Fitting a nanobody to an acidic patch on CyaY

An acidic protein surface is an awkward thing to grip. Its carboxylates are comfortable in water, and a binder that covers them has to offer hydrogen bonds or positive charge in return. The site here, on the bacterial iron-sulfur cluster assembly protein CyaY, mixes such groups with greasy side chains along a helix and the edge of a neighboring strand.

The target sequence is: MEEKEFRSVADDTLFKLLERLDEIELDDADVELADGVLTVEFEDGKKLIVSRQSAASQLWLAEPGGGWHFDHSDGIWICDKRGTDLIEDLARLITEKTGVHVKLRHDS

The starting nanobody is: QVQLQESGGGLVQAGGSLRLSCAASGNISSNNLVGWYRQAPGKEREFVAGILTKAKAYADSVKGRFTISRDNAKNTVYLQMNSLKPEDTAVYYCAALDLRSGVYYWGQGTQVTVSS

Folding the sequences together gives this model.
């Protein structure tokens, strides 16, 4: 995948996450997107960060307990170590942090 | 239809601040991205900042200097511009993008001029 194409796909993913996170209206979190970095900041100052890493052609998820790297394949992002889906991993982490079940995938 | 009216532009020295306002009339759905684009002479119009219900997006060149916010009671979106630089000189347009349809609604623009 060329760098320009990767950036387009990655940035589209980040914006769709921004939109979905806004739709579910997390009461205790601020969501921002800038410079290929999507940040979810909770009231206690802890963050979940999804960032574009062009040199690796990956999206990276940083959480307090570690960092995970995701490869793009046919419209989905798969963790290179765990084989898990980025969207599901992010939803799980937010659910664990807030105690409120969240779903980040749209039905259509 | 959404109609957008900008205010707050003007002349300011480098390092100074301005606050732009965008008053909206008509229905703005929760799925709209409302925000600011800018166009300098001889350049293409570029995204500056946008706000959804609460979530915010910024262009790289303005992150840390500009802050977008909204006042739902006044149906108004604000752009606080701090640490202004001569390269911020442009016509600033308020825009609303309906994310479901892809349709943009534009204001008339307000001039921001930053002198060195």
């Amino acid at each position: 995948m060329e760098e320009k194409e990767f950036r387009s796909v990655a940035d589209d993913t980040l914006f769709k996450l921004l939109e979905r996170l806004d739709e579910i209206e997390l009461d205790d979190a601020d969501v921002e997107l800038a410079d290929g970095v999507l940040t979810v900041e909770f009231e206690d100052g802890k963050k979940l960060i999804v960032s574009r890493q062009s040199a690796a052609s990956q999206l990276w998820l940083a959480e307090p307990g570690g960092g995970w790297h995701f490869d793009h394949s046919d419209g989905i992002w798969i963790c290179d170590k765990r084989g898990t889906d980025l969207i599901e991993d992010l939803a799980r982490l937010i659910t664990e942090k807030t105690g409120v079940h969240v779903k980040l995938r749209h039905d259509s | 239809q959404v109609q957008l009216q900008e205010s707050g532009g003007g002349l300011v020295q480098a390092g100074g601040s301005l606050r732009l306002s965008c008053a909206a009339s008509g229905n703005i759905s929760s799925n709209n991205l409302v925000g600011w684009y800018r166009q300098a002479p001889g350049k293409e119009r570029e995204f500056v900042a946008g706000i959804l219900t609460k979530a915010k997006a910024y262009a790289d060149s303005v992150k840390g200097r500009f802050t977008i916010s909204r006042d739902n009671a006044k149906n108004t979106v604000y752009l606080q511009m701090n640490s202004l630089k001569p390269e911020d000189t442009a016509v600033y347009y308020c825009a609303a993008l309906d994310l479901r349809s892809g349709v943009y609604y534009w204001g008339q623009g307000t001039q921001v001029t930053v002198s060195s």

Residues are numbered sequentially along each chain, not by an antibody scheme. All structures and outcomes here come from prediction, and real binding may differ.

At the start, the binder's CDR2 loop meets Asp22 on the target's helix and pairs backbone to backbone with Val31 and Leu33 on its strand. CDR1 and CDR3 reach the target's Phe15. A script picks the swaps, and each variant is compared with the working design, the best one so far.

The first variant is T53R/A55L. The binder's Thr53 hydrogen bonds to the target's Asp22, while Ala55 nestles against Leu18, Asp22 and Val31 and adds a backbone bond to Asp22. The pair is predicted to be very harmful, and the model cannot place the binder reliably. Leucine may overfill the alanine's space, but the two swaps cannot be judged separately here.

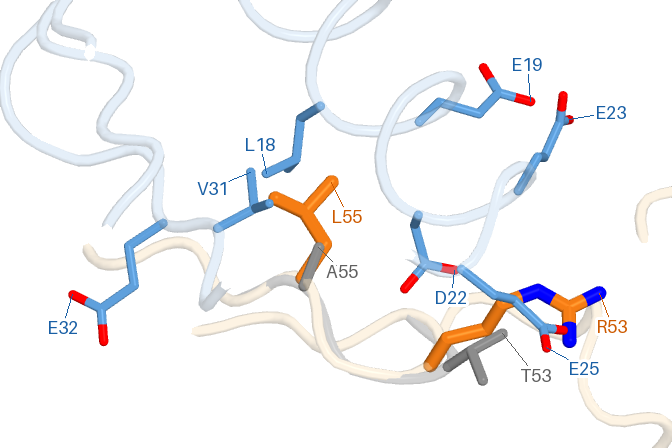
T53R/A55L laid onto the earlier pose near the target's Leu18, Asp22 and Val31, with old side chains gray, new ones orange and target residues blue. The close-ups each come from a single predicted structure, whose polar contacts are dashed; the text goes by what most predictions agree on, which may be fewer bonds.

A57P changes a CDR2 alanine that only grazes the target's Leu18 and Leu33. It underperforms badly in silico, with no dependable binding pose. Proline restricts the backbone, which probably disturbs the flanking binder residues that pair with the target's strand.

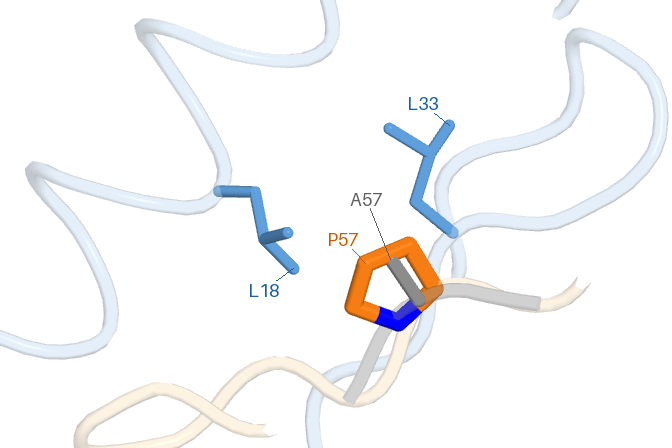
A57P laid onto the earlier pose beside the target's Leu18 and Leu33.

K54F replaces a lysine whose backbone bonds to the target's Asp22 and whose side chain bonds to the backbone of Leu26 and Ala29. The swap is predicted to be severely harmful, leaving the complex uncertain. A phenyl ring cannot donate those side-chain hydrogen bonds, and it gives up a positive charge on an acidic surface.

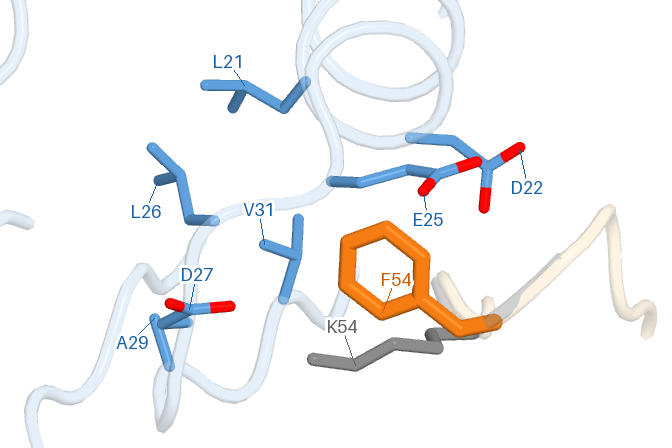
K54F with the target's Asp22, Leu26 and Ala29.

L97R alters a CDR3 leucine that has no steady contact with the target. This variant outperforms the start in silico and becomes the working design. Arg97 makes no lasting contact either, so the interface does not explain the gain. Long-range attraction to the acidic target is one possibility.

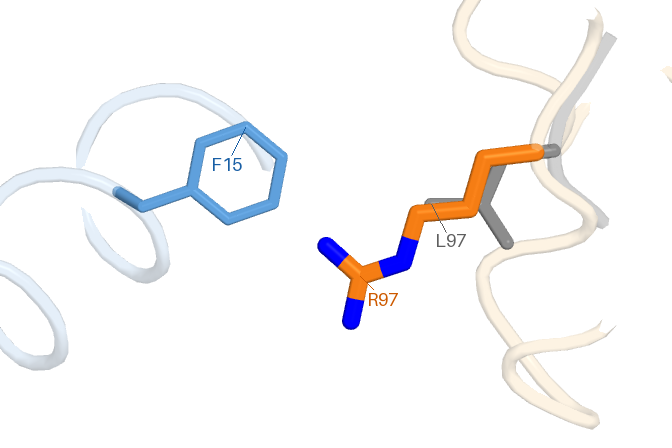
L97R shown with the target's Phe15.

A55V is a modest enlargement of the alanine lying against the target's Leu18, Asp22 and Val31. The predicted harm is large, and no convincing pose emerges. With this position changed alone, the likely reading is that even valine's two extra carbons are too much for the gap between helix and strand.

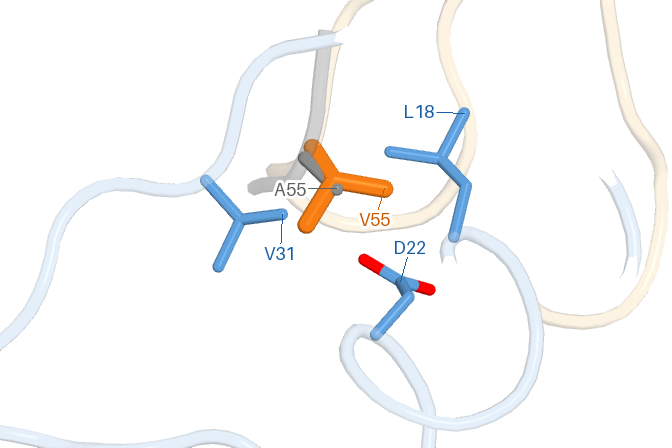
A55V among the target's Leu18, Asp22 and Val31.

L33M/T53K changes the binder's Leu33, which rests on the target's Phe15, and Thr53, which bonds to Asp22. Together the swaps are predicted to be helpful, and both are carried forward. Met33 stays on Phe15. Lys53 keeps the backbone bond to Asp22, lies along Asp22 and Glu25, bonds to the backbone of Glu23 and forms a salt bridge with Glu25. The binder's Leu52 also picks up the target's Glu19. The salt bridge is an appealing explanation, though the gain belongs to the pair.

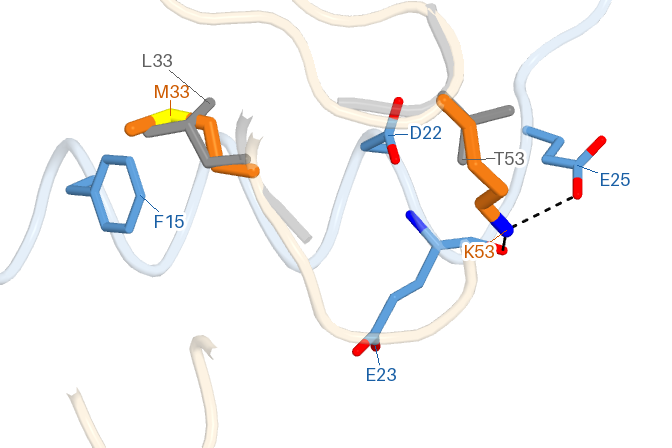
L33M/T53K with the target's Phe15, Asp22, Glu23 and Glu25.

In the working design, the binder's Tyr58 leans on the target's Glu32 and pairs with the backbone of its Leu33. Y58H puts a smaller ring there, and it underperforms by a wide margin in silico. His58 keeps the backbone pairing and even hydrogen bonds to Glu32. That bond, which competes with water, may be a poor trade for tyrosine's broad face.

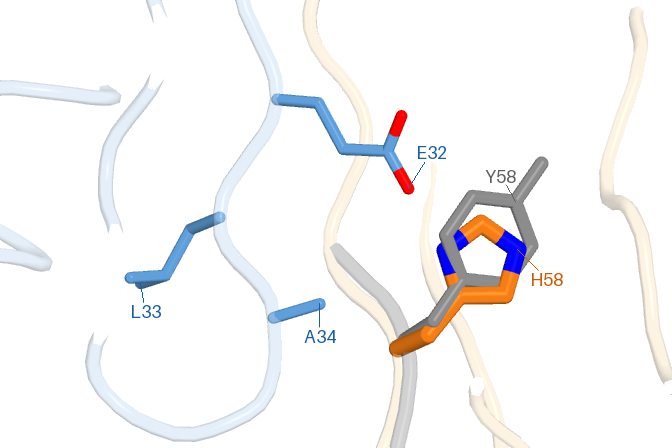
Y58H beside the target's Glu32, Leu33 and Ala34.

L99Y acts on the CDR3 leucine that touches the target's Phe15 and Glu19. It is predicted to be harmful. Tyr99 still meets Glu19 but loses Phe15, suggesting that the longer, flatter side chain cannot settle onto the hydrophobic patch as leucine does.

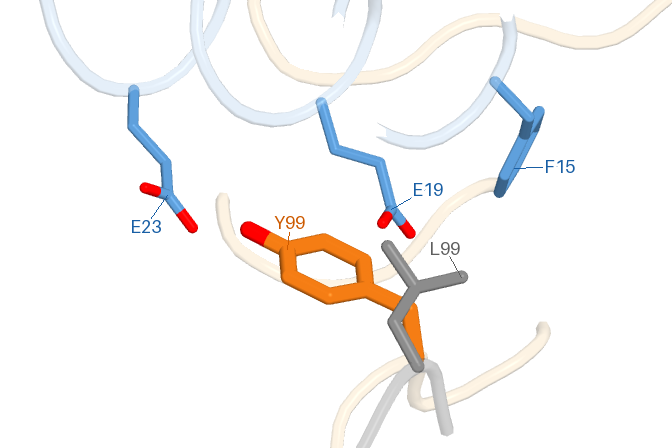
L99Y with the target's Phe15, Glu19 and Glu23.

A55K brings a positive charge to the alanine's spot beside the target's Leu18, Asp22 and Val31. In silico it underperforms heavily, and the binder's position becomes unclear. Although acids are close by, a lysine probably has no room to reach them without pushing the loop away.

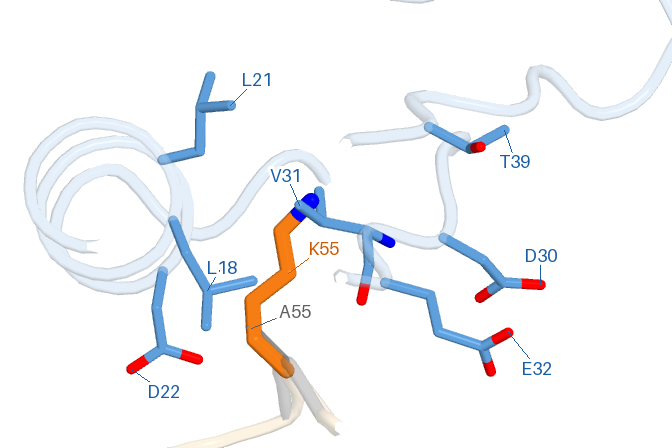
A55K laid onto the earlier pose near the target's Leu18, Asp22, Val31 and Glu32.

K56E/A57P combines a charge reversal at the binder's Lys56, whose backbone pairs with the target's Val31 and Leu33, with proline at the lightly touching Ala57. The combination is predicted to be very harmful and yields no trustworthy pose. Proline alone had the same effect earlier, so this says little about the glutamate.

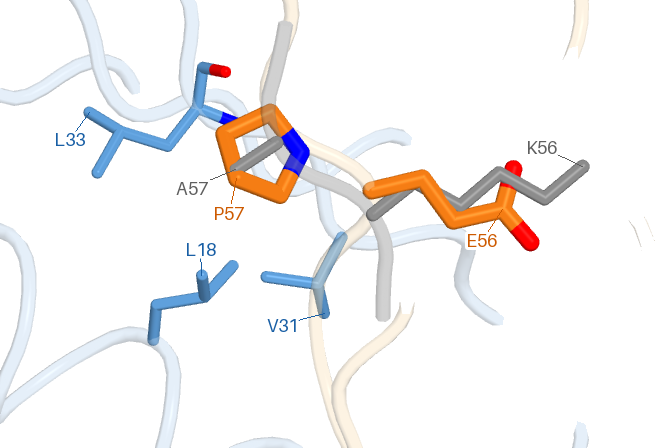
K56E/A57P laid onto the earlier pose by the target's Leu18, Val31 and Leu33.

Y58D puts an acid in place of the tyrosine that lies on the target's Glu32 and pairs with its Leu33. The variant underperforms drastically in silico, and the model finds no clear arrangement for it. Aspartate removes the ring and would sit near the target's Glu32 and Asp35, so lost packing and repulsion may both contribute.

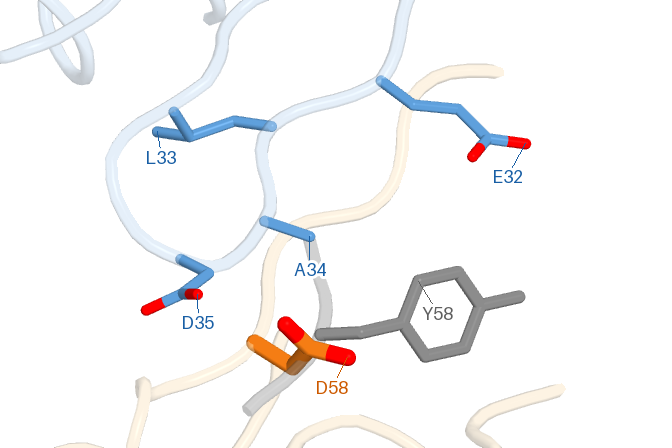
Y58D near the target's Glu32, Leu33 and Asp35.

K53S shortens the binder lysine that reaches the target's Asp22, Glu23 and Glu25. The swap is predicted to be harmful. Ser53 bonds to Asp22 much as the original threonine did, but the links to Glu23 and Glu25 are gone. Since Met33 is still present, this supports a contribution from the lysine's own reach and charge.

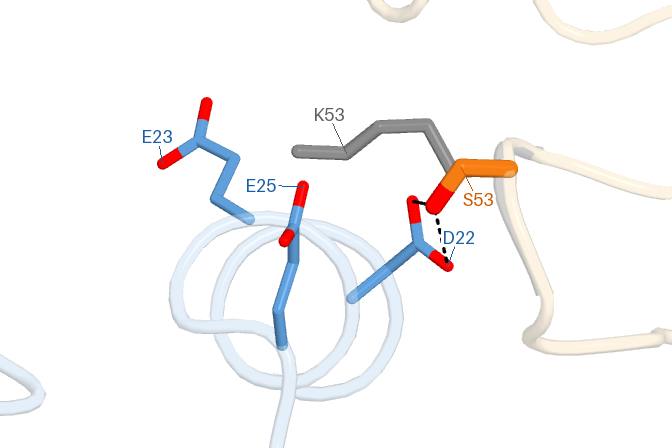
K53S with the target's Asp22, Glu23 and Glu25.

Y58A trims the binder's tyrosine to a methyl group, removing the ring that covers the target's Glu32. It strongly underperforms the working design in silico. Ala58 keeps the backbone pairing with the target's Leu33 and adds one with Asp35, and Ala57 settles against that same leucine, while Lys53 loses its bond to Glu23. Backbone bonds apparently cannot make up for the ring, which may also help hold the loop in position.

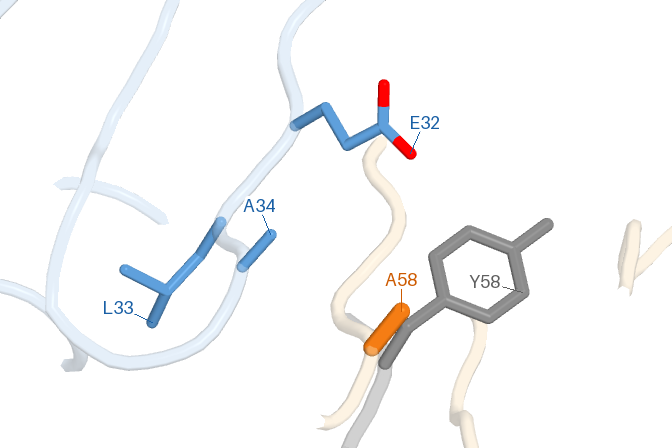
Y58A beside the target's Glu32, Leu33 and Ala34.

A55R places a long, basic side chain where alanine meets the target's Leu18, Asp22 and Val31. Severe harm is predicted, with no settled pose. As with valine and lysine, lack of space seems to outweigh whatever the new chemistry could offer.

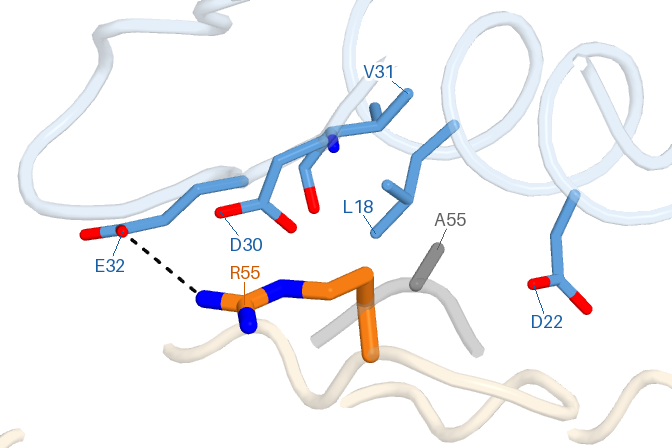
A55R with the target's Leu18, Asp22, Val31 and Glu32.

A57Q lengthens the alanine that just brushes the target's Leu18 and Leu33. It is predicted to be helpful and joins the working design. Gln57 now lies against the target's Phe15 and Leu33, although the binder's Leu52 lets go of Glu19. A slim, flexible side chain plausibly fills spare room here while leaving the backbone free to pair.

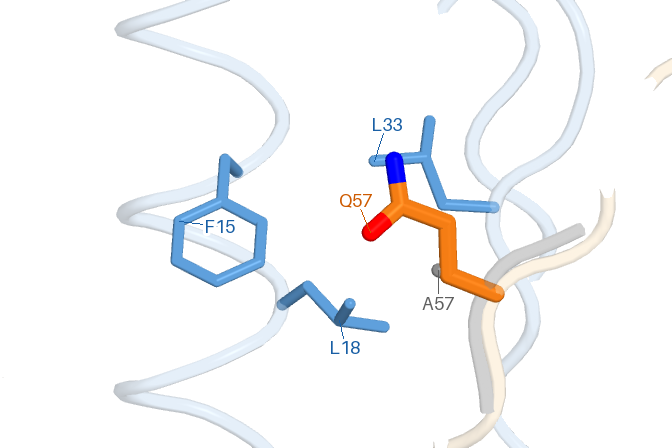
A57Q with the target's Phe15, Leu18 and Leu33.

Q57W exchanges that glutamine, which touches the target's Phe15 and Leu33, for a large aromatic. The variant falls far short of the working design, underperforming in silico. Trp57 retains those contacts and adds Leu18, and the binder's Leu52 regains Glu19, so the contacts alone do not account for the loss. The rigid indole may fit only under strain.

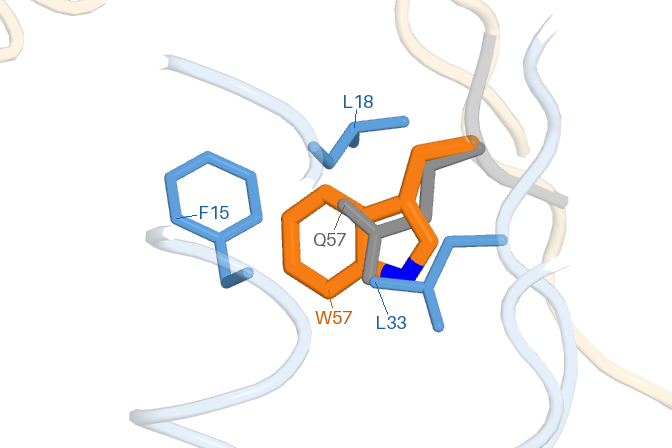
Q57W with the target's Phe15, Leu18 and Leu33.

M33F changes the CDR1 methionine that rests on the target's Phe15. The prediction is that it is harmful. Phe33 still touches Phe15, but the binder's Gln57 no longer does, suggesting that a stiff ring crowds a patch that methionine can share.

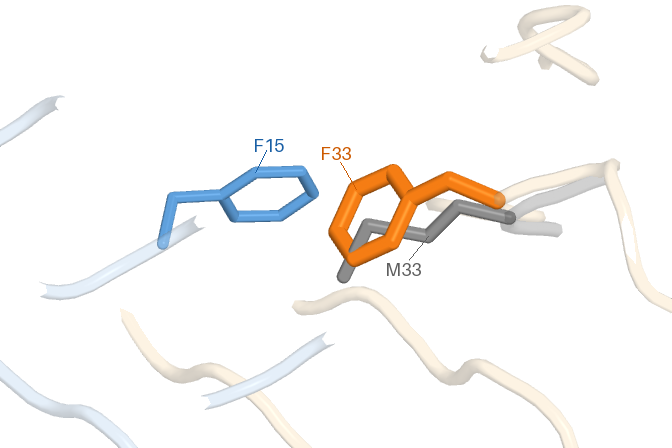
M33F beside the target's Phe15.

The best design overall is therefore the one carrying L33M/T53K/A57Q/L97R. It outperforms the start by a large margin in silico, and its interface is predicted with confidence.

Its sequence is: QVQLQESGGGLVQAGGSLRLSCAASGNISSNNMVGWYRQAPGKEREFVAGILKKAKQYADSVKGRFTISRDNAKNTVYLQMNSLKPEDTAVYYCAARDLRSGVYYWGQGTQVTVSS

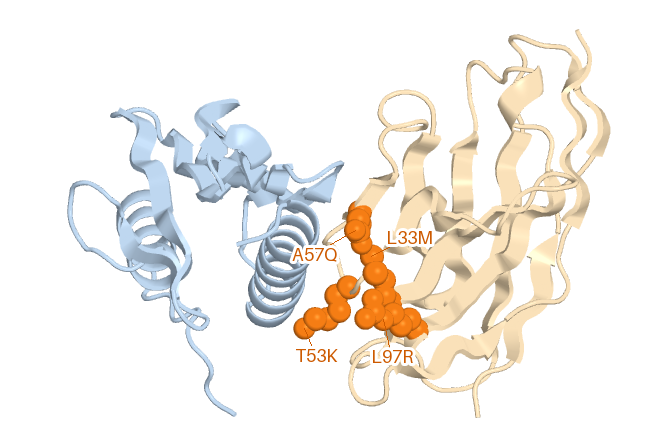
The whole final complex, with the target pale blue, the binder pale orange and the side chains that differ from the start as orange spheres.

For this target, the predictions favor a CDR2 loop that sits close against both helix and strand. The binder's Leu52 covers the target's Leu18 and Asp22, the backbone of positions 53 to 55 bonds to Asp22, and Lys56 and Tyr58 pair with the strand. Position 55 is best left as alanine, since every larger residue tried costs the pose. Position 58 prefers tyrosine to histidine, aspartate or alanine, though its contact with the target's Glu32 is not steady in the final model.

Positive charge is favored where it has room: Lys53 reaching the target's Glu25, Lys54 bonding to the backbone of its Leu26, and, for less clear reasons, Arg97 away from direct contact. Around the target's Phe15, the preference is for adaptable, medium-sized side chains, namely the binder's Met33, Gln57 and Leu99. The things to avoid are aromatic rings at those three positions or at 54, proline at 57, an acid at 58 and any added bulk at 55.